User: What is the starting design, and how does it sit?

Target, a VapC family toxin of a Nevskiaceae type II toxin-antitoxin system: MAVAVVDCSAFIACTLPDERPPPALPQALARVDFVVPALWPTEVANALWVALRKGRADDITLEVARRSLRSRTIEIEPSSIDRSLGDTLALAQRHQLTVYDASYLELALRRRIPLATLDEALAAAAAKVGVARL

Starting antibody Fv: VH: QVQLQQSAAELARPGASVKMSCKASGYTFTNYTMHWVKQRPGQGLEWIGYIWAGFDLTEYNQNFKDKTTLTADKSSSTAYMQLNSLTSEDSAVYYCARIDDDYDLVYWGQGTLVTVSA VL: DIVLTQSPASLAVSLGQRATISCRASESLLILSKYRLNWFQQTPGQPPKLLIYGVSNLQSGVPARFSGSGSGTDFSLNIHPMEEDDTAMYFCQQSSFLPYTFGGGTKLEIK

Backbone model:
Amino acid sequence: MAVAVVDCSAFIACTLPDERPPPALPQALARVDFVVPALWPTEVANALWVALRKGRADDITLEVARRSLRSRTIEIEPSSIDRSLGDTLALAQRHQLTVYDASYLELALRRRIPLATLDEALAAAAAKVGVARL
Amino acid sequence: QVQLQQSAAELARPGASVKMSCKASGYTFTNYTMHWVKQRPGQGLEWIGYIWAGFDLTEYNQNFKDKTTLTADKSSSTAYMQLNSLTSEDSAVYYCARIDDDYDLVYWGQGTLVTVSA
Amino acid sequence: DIVLTQSPASLAVSLGQRATISCRASESLLILSKYRLNWFQQTPGQPPKLLIYGVSNLQSGVPARFSGSGSGTDFSLNIHPMEEDDTAMYFCQQSSFLPYTFGGGTKLEIK
């Protein structure tokens, strides 16, 4: 199975019932296993919790999300102080990204795999460095 | 062994379109991006863009996005490039090239010569 | 777009001597702690052939008389000793950022 880096925004857009992701994105995510930085599980959990508090999601939404995640392999890259303060920070500075967004970019670039994101600043940086947008 | 076999030379008139091919063998076609490079006679090289057939993703050099269309046929492991609205500036050799695992353009086709004459 | 400026445009070198070709980038090529600056050789009627990748690494099958060096924005290709088969066009190329770009080329000949 092919692999891609999938940021929180792309996953959440395909999971919450009130989202309108680009039509091809849910199909693309269904065909890949995920490679994600260590912060990703916390970001997803927080995004789902915020949606629950605001009434955009319920327990059915959570079960759909859990089933979606169980249907694939999710490789979580360990964090590294050296990587975070080195290449990731350098990408953040050069492309004016948060360090969190730069961690997705660094991972996709190092692993040479596509990046799925709905964040336009992150997508623009990916285009500049040759990371294909899923 | 990786091989890229390009289609034969094209002779075309201004305003026409041409579509050339690059047939790949010796590797899993969908696992690597296929790049295209232009070289005018006696001049340097220009990167046109790539296609990643496994994801149906394309990326174009801005200078070529209105001139070129990159496509692929996964069942035949063949990449295609179409040049539209030809002018004398499009007369060149066009190469397909595949990256290696380190994103370096290692494998090159033999080139397709396009000649545009009035 | 990153502009790569090669110098000289043409160079004639006696057999056995050293040939040096320079490539300057309009901005730093540093990405993930590496410079993705490559050197290609091209003889007439042939596609470009990768000689050096990542500044200083010899591509498989390339003779040890080819070497590369540099960092930041300034890079060079050295050929020593110069041999008859080295008569060709040489291009630097960067793949750190899209669009990939090539230098204008250097024609190398035997003096």
């Amino acid at each position: 199975m092919a692999v891609a880096v999938v940021d929180c925004s792309a996953f959440i857009a395909c999971t919450l019932p009130d989202e309108r992701p680009p039509p091809a994105l849910p199909q693309a995510l269904a065909r890949v296993d995920f490679v994600v930085p260590a912060l990703w599980p916390t970001e997803v959990a927080n995004a789902l919790w915020v949606a629950l508090r605001k009434g955009r999601a319920d327990d059915i939404t959570l079960e759909v999300a859990r089933r979606s995640l169980r249907s694939r392999t999710i490789e979580i890259e360990p964090s590294s102080i050296d990587r975070s303060l080195g290449d990731t920070l350098a990408l953040a500075q050069r492309h004016q990204l948060t360090v969190y967004d730069a961690s997705y970019l660094e991972l996709a670039l190092r692993r040479r795999i596509p990046l799925a994101t709905l964040d336009e600043a992150l997508a623009a940086a990916a285009a500049k460095v040759g990371v294909a947008r899923l | 062994q990786v091989q890229l076999q390009q289609s034969a030379a094209e002779l075309a008139r201004p305003g026409a379109s041409v579509k050339m091919s690059c047939k790949a063998s010796g590797y899993t076609f969908t696992n690597y991006t296929m790049h295209w490079v232009k070289q005018r006679p006696g001049q340097g090289l220009e990167w046109i863009g790539y296609i990643w057939a496994g994801f149906d993703l394309t990326e174009y050099n801005q200078n070529f996005k209105d001139k070129t269309t990159l496509t692929a046929d996964k069942s035949s492991s063949t990449a295609y490039m179409q040049l539209n609205s030809l002018t004398s500036e499009d007369s060149a050799v066009y190469y397909c090239a595949r990256i290696d695992d380190d994103y370096d353009l290692v494998y090159w086709g033999q080139g397709t010569l396009v000649t545009v004459s009035a | 777009d990153i502009v790569l400026t090669q110098s000289p445009a043409s160079l004639a070198v006696s057999l056995g001597q050293r040939a040096t070709i320079s490539c300057r980038a309009s901005e730093s090529l540093l990405i993930l702690s590496k410079y993705r600056l490559n050197w290609f050789q091209q003889t007439p009627g042939q596609p470009p052939k990768l000689l050096i990748y990542g500044v200083s690494n010899l591509q498989s099958g390339v003779p040890a008389r080819f070497s590369g060096s540099g960092s930041g924005t300034d890079f060079s290709l050295n050929i020593h000793p110069m041999e008859e088969d080295d008569t060709a066009m040489y291009f630097c190329q960067q793949s750190s950022f899209l669009p990939y770009t090539f230098g204008g080329g250097t024609k190398l000949e035997i003096k």

Reply: All structures and outcomes here are computed predictions, not measurements. Heavy (H:) and light (L:) chains are numbered sequentially; unprefixed residues are the target's.

CDR-H2 covers Ala2, Pro114 and the target's C-terminal tail, while CDR-H3 meets Arg112. CDR-L1 lies against helical residues Asp87, Arg94, Leu109 and Arg110, and CDR-L3 reaches Arg94 and Lys128 through Gly130. Each step is compared with the parent, the best design so far.

User: What does L:Leu32Val do?

Reply: This CDR-L1 leucine rests against Asp87, Leu109 and Arg110. Valine is predicted to bind far worse, with no reliable pose. It may be too short to fill the site.

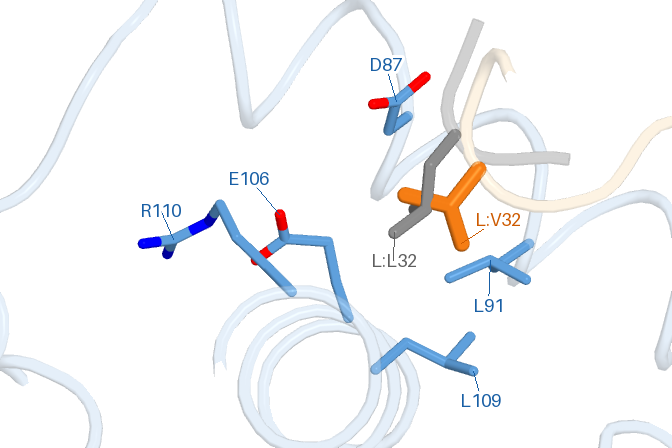
L:Leu32Val near Asp87, Leu109 and Arg110, with the old side chain gray, the new orange and target residues blue. The close-ups each come from a single predicted structure, whose polar contacts are dashed; the text follows the consensus of the predictions, so the two can differ.

User: And L:Phe97Tyr/L:Leu98His?

Reply: In CDR-L3, L:Phe97 touches Arg94 and Val129; L:Leu98 touches Gly130 and hydrogen-bonds to Lys128, backbone to backbone. The pair is predicted to boost binding and becomes the parent. Tyrosine adds a hydrogen bond to Arg94 and contact with Lys128, histidine keeps leucine's contacts, and H:Asp56 gains a salt bridge to Arg31. The hydroxyl plausibly helps, though neither mutation is isolated.

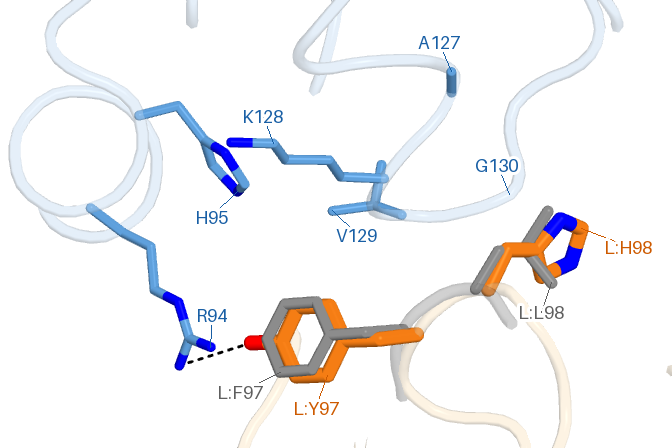
L:Phe97Tyr/L:Leu98His beside Arg94, Lys128, Val129 and Gly130.

User: What about L:Leu32Asn?

Reply: The leucine still meets Asp87, Leu109 and Arg110. Asparagine is predicted to diminish binding. It loses Arg110, and a polar amide probably suits Leu109 less well.

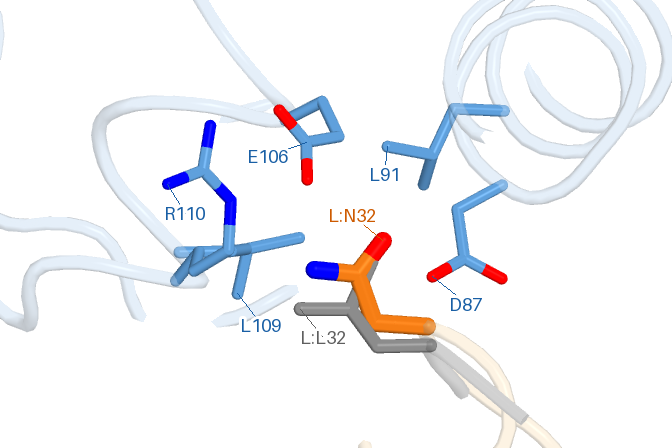
L:Leu32Asn among Asp87, Leu109 and Arg110.

User: H:Leu57Met/H:Asp101Thr/L:Tyr97Ile?

Reply: H:Leu57 lies on Pro114, Arg133 and Leu134, H:Asp101's backbone bonds to Arg112, and L:Tyr97 bonds to Arg94. This trio is predicted to bind far worse, and its placement is uncertain. Losing tyrosine's ring and hydroxyl is one possible cause.

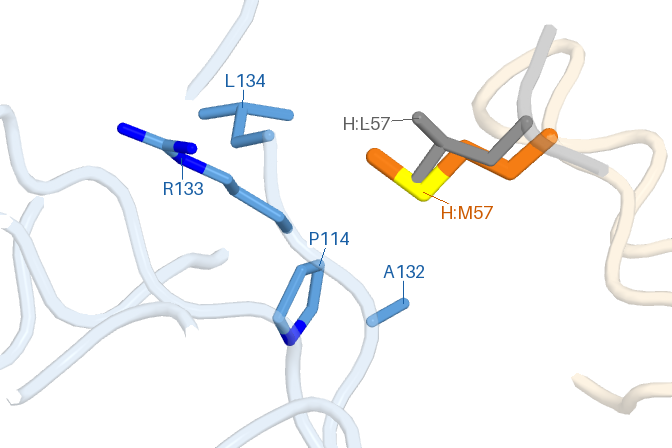
H:Leu57Met near Pro114, Arg133 and Leu134.

User: How does H:Phe55Val/L:Tyr97Trp fare?

Reply: H:Phe55, in CDR-H2, covers Ala2, Val32, Pro114 and Leu134, while L:Tyr97 sits against Arg94, Lys128 and Val129. The pair is predicted to diminish binding sharply, leaving no dependable pose. Valine may underfill its patch, or tryptophan may crowd its own.

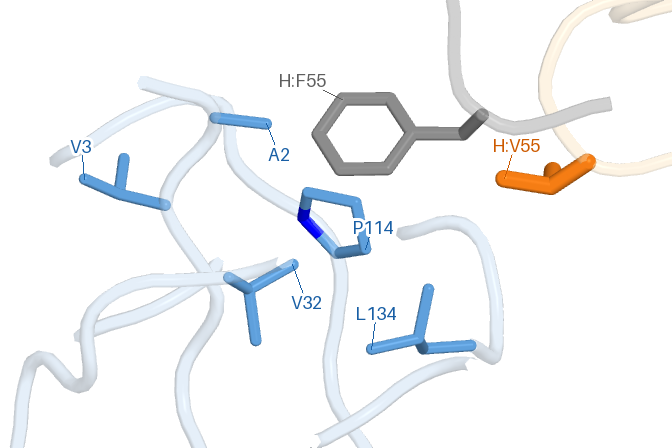
H:Phe55Val near Ala2, Val32, Pro114 and Leu134.

User: And L:Ser33Pro?

Reply: Serine hydrogen-bonds to Asp87 through both backbone and side chain. Proline is predicted to bind far worse, without a settled pose. It has neither a backbone NH nor a hydroxyl to offer the carboxylate, which likely explains the loss.

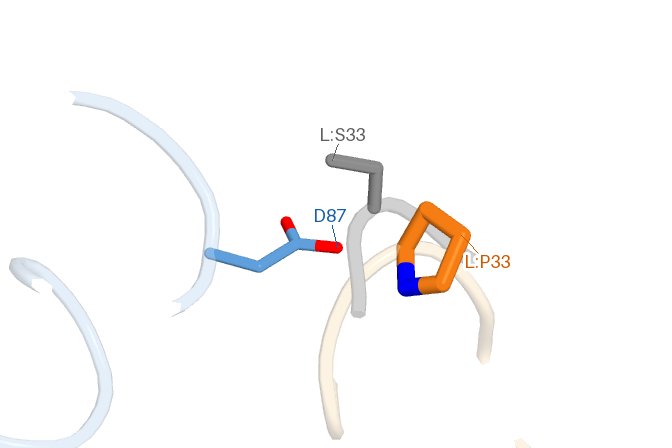
L:Ser33Pro beside Asp87.

User: What about H:Phe55Asn/H:Tyr103Arg/L:His98Tyr?

Reply: H:Phe55 covers the nonpolar patch around Pro114, H:Tyr103 leans on Arg112 and bonds to its backbone, and L:His98 meets Lys128 and Gly130. The combination is predicted to diminish binding greatly, and no trustworthy pose emerges. Lost nonpolar packing or a positive charge beside Arg112 could contribute.

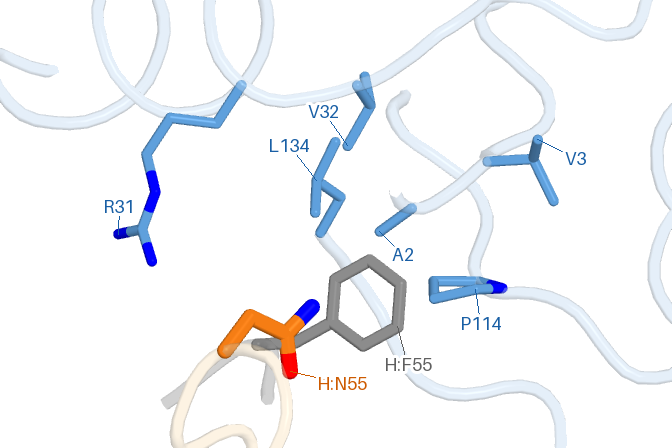
H:Phe55Asn near Ala2, Val32, Pro114 and Leu134.

User: H:Phe55Met/H:Leu57Ile?

Reply: Both residues touch Pro114 and Leu134, among other neighbors. Predicted binding is essentially unchanged, so the parent stays. Methionine touches only Ala2, and isoleucine meets Pro114 and Ala132. This patch seems to tolerate some exchange of sizeable hydrophobic side chains.

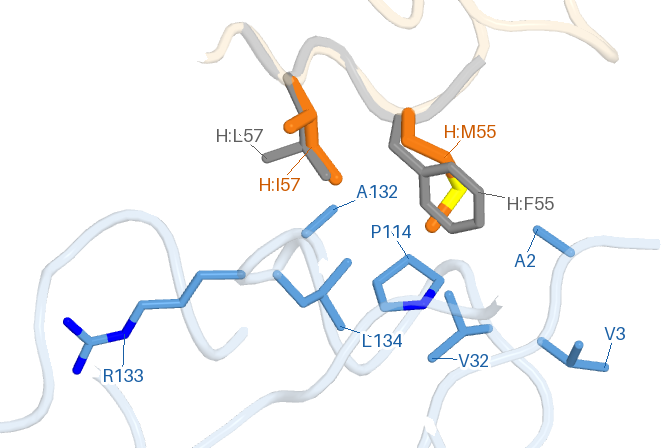
H:Phe55Met/H:Leu57Ile near Ala2, Pro114, Ala132 and Leu134.

User: What does L:Leu29Ile/L:Tyr97Phe/L:His98Arg do?

Reply: L:Leu29 has no lasting target contact, L:Tyr97 bonds to Arg94, and L:His98 to Lys128. The variant is predicted to bind far worse. Phenylalanine loses the Arg94 hydrogen bond, although arginine adds one to Gly130's backbone. The contacts alone hardly explain so large a drop.

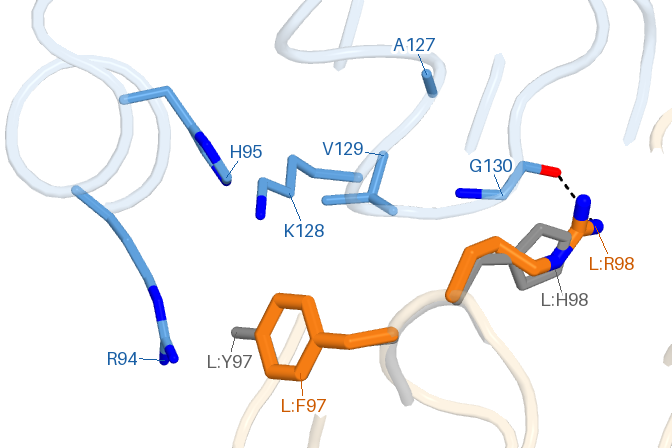
L:Tyr97Phe/L:His98Arg beside Arg94, Lys128 and Gly130.

User: And H:Asp102Asn/H:Tyr103Asn/L:His98Arg?

Reply: H:Asp102 forms a salt bridge with Arg112, H:Tyr103 bonds to that residue's backbone, and L:His98 rests on Gly130. These mutations are predicted to diminish binding. The salt bridge becomes a neutral hydrogen bond and H:Asn103 keeps only packing, losses that may outweigh arginine's new bond to Gly130.

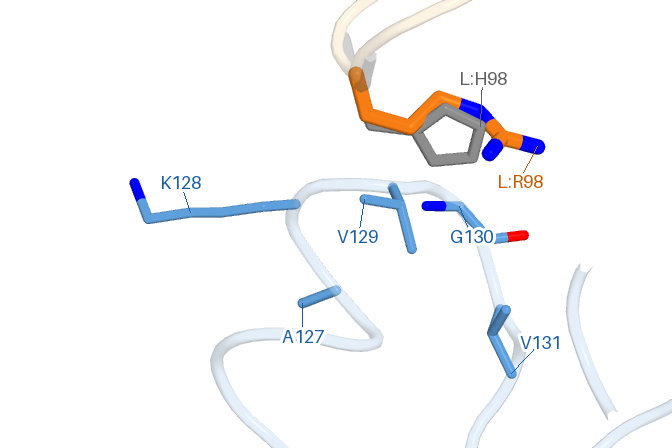
L:His98Arg near Lys128, Val129 and Gly130.

User: What about H:Phe55Tyr?

Reply: The phenylalanine contacts Ala2, Val32, Pro114 and Leu134. Tyrosine is predicted to bind better and is carried forward. It gives up Val32 and Leu134 but hydrogen-bonds to the backbone of Val3, probably anchoring the ring at that strand. Meanwhile H:Tyr103 shifts its bond to Leu109's backbone.

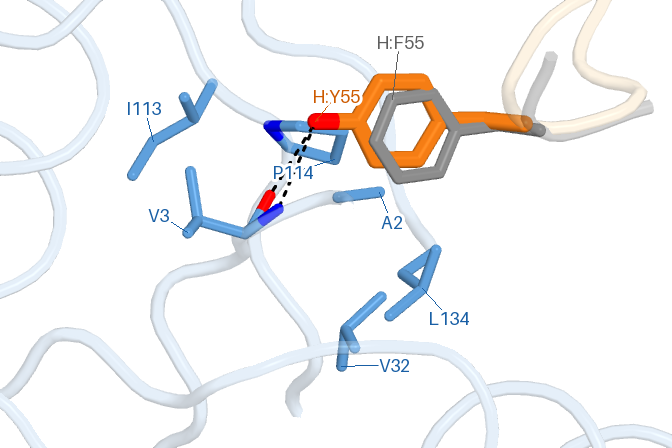
H:Phe55Tyr beside Ala2, Val3 and Pro114.

User: L:Leu32Lys?

Reply: Here leucine adjoins Asp87, Leu109 and Arg110. Lysine is predicted to diminish binding severely, with no convincing pose. Despite nearby Asp87, its charge is probably unwelcome against Leu109 and Arg110.

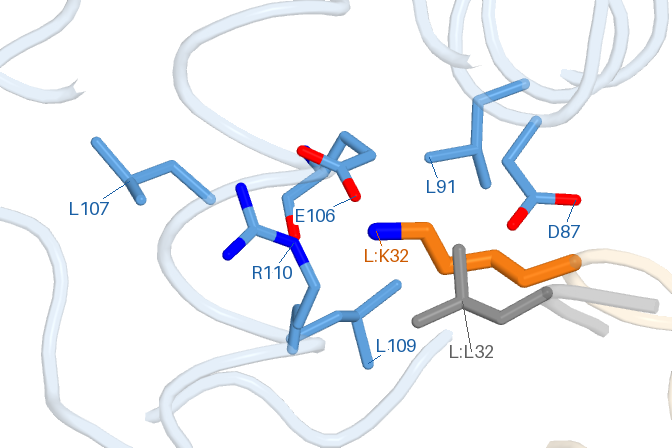
L:Leu32Lys overlaid on the parent's pose, near Asp87, Leu109 and Arg110.

User: How about H:Ile99Thr/H:Tyr103Ser/L:Tyr100Gln?

Reply: Only H:Tyr103 steadily contacts the target, at Leu109 and Arg112. The trio is predicted to boost binding and becomes the parent. Serine merely grazes Arg112, the other two still make no steady contact, and backbone bonds from H:Asp101 and L:Ser28 disappear. The contacts do not explain the gain.

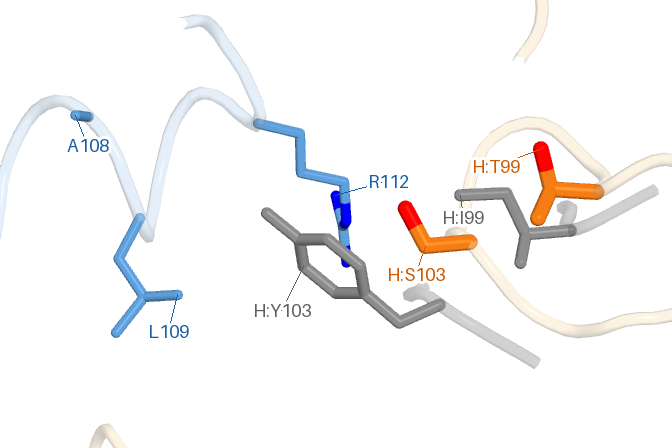
H:Tyr103Ser/H:Ile99Thr with Ala108, Leu109 and Arg112.

User: And H:Tyr55Trp/L:Tyr97His?

Reply: These tyrosines hydrogen-bond to Val3 and Arg94, respectively. Replacing both is predicted to diminish binding greatly. Tryptophan touches more of the patch but loses the Val3 bond; histidine keeps the Arg94 bond but loses Val129. The H:Asp56 salt bridge also goes. Precise fit may matter more than bulk.

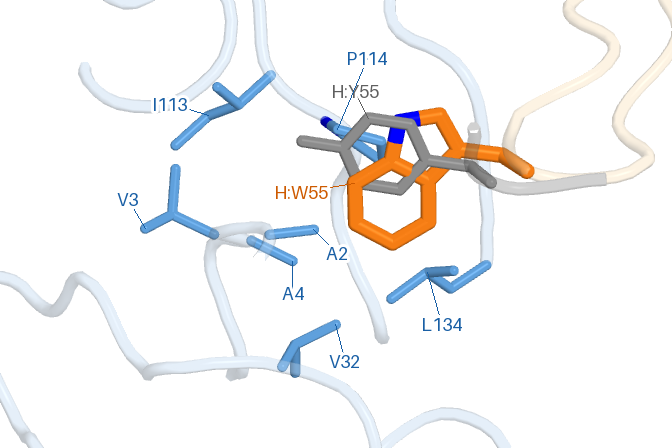
H:Tyr55Trp near Ala2, Val3, Val32, Pro114 and Leu134.

User: What does L:Tyr97Phe/L:His98Arg do on this parent?

Reply: L:Tyr97 meets Arg94 and Val129, and L:His98 meets Lys128 and Gly130. The pair is predicted to bind worse. Arginine keeps the backbone bond and adds packing against Lys128, but phenylalanine cannot hydrogen-bond to Arg94. Either the missing hydroxyl or the added charge could be responsible.

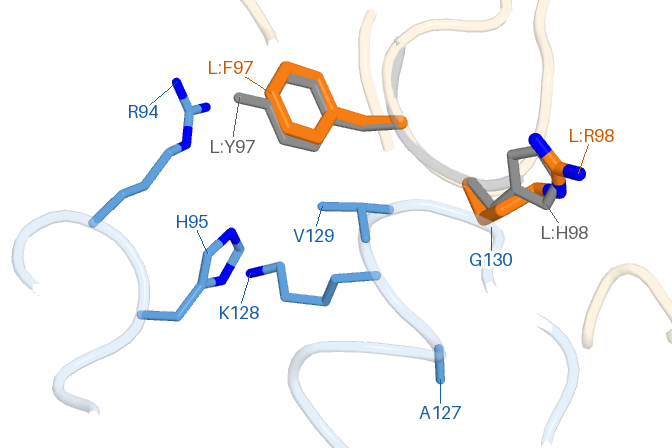
L:Tyr97Phe/L:His98Arg near Arg94, Lys128, Val129 and Gly130.

User: And H:Tyr55Phe/L:His98Arg?

Reply: H:Tyr55 bonds to Val3, and L:His98 to Lys128. This change is predicted to diminish binding. Phenylalanine regains Leu134 but loses the Val3 bond, while arginine keeps histidine's contacts. That fits the earlier gain from tyrosine alone, though arginine may contribute.

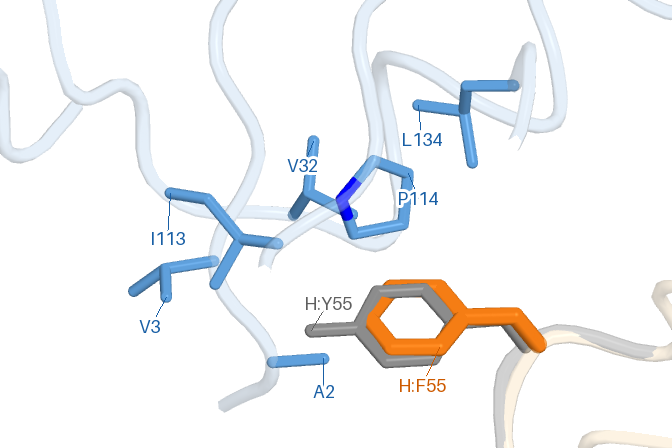
H:Tyr55Phe beside Ala2, Val3, Pro114 and Leu134.

User: Which design comes out best?

Reply: The one carrying H:Phe55Tyr/H:Ile99Thr/H:Tyr103Ser/L:Phe97Tyr/L:Leu98His/L:Tyr100Gln. It is predicted to bind far better than the start, with a confidently modelled interface.

Its sequence: VH: QVQLQQSAAELARPGASVKMSCKASGYTFTNYTMHWVKQRPGQGLEWIGYIWAGYDLTEYNQNFKDKTTLTADKSSSTAYMQLNSLTSEDSAVYYCARTDDDSDLVYWGQGTLVTVSA VL: DIVLTQSPASLAVSLGQRATISCRASESLLILSKYRLNWFQQTPGQPPKLLIYGVSNLQSGVPARFSGSGSGTDFSLNIHPMEEDDTAMYFCQQSSYHPQTFGGGTKLEIK

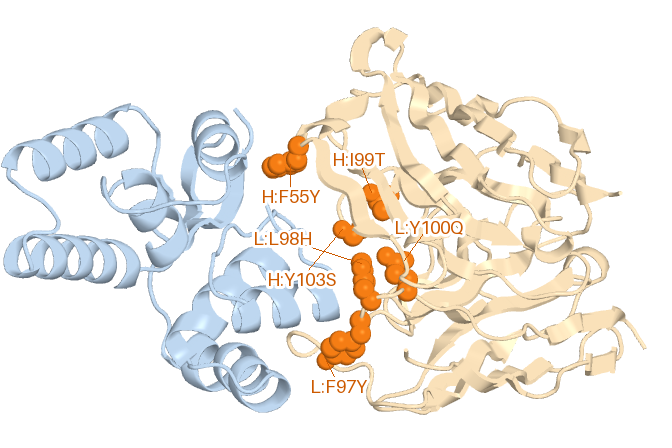
The final complex, with the target pale blue, the binder pale orange and side chains that differ from the start as orange spheres.

User: So what does this target want from a binder?

Reply: The predictions favor leucine at L:32 against Leu109 and Arg110, and serine at L:33 to hydrogen-bond with Asp87. They favor tyrosines that both pack and hydrogen-bond: at H:55 for Pro114 and Val3, and at L:97 for Val129 and Arg94.

The best design also keeps a hydrophobic side chain at H:57 and histidine at L:98, whose backbone pairs with Lys128. Acidic H:Asp56, H:Asp102 and L:Glu27 meet Arg31, Arg112 and Arg94, though none is tested alone. H:103 need not be aromatic.

The predictions argue against valine, asparagine or lysine at L:32 and proline at L:33. Replacing L:Tyr97, putting valine, asparagine or tryptophan at H:55, or adding arginine at L:98 also looks unfavorable, but that evidence comes only from combined mutations.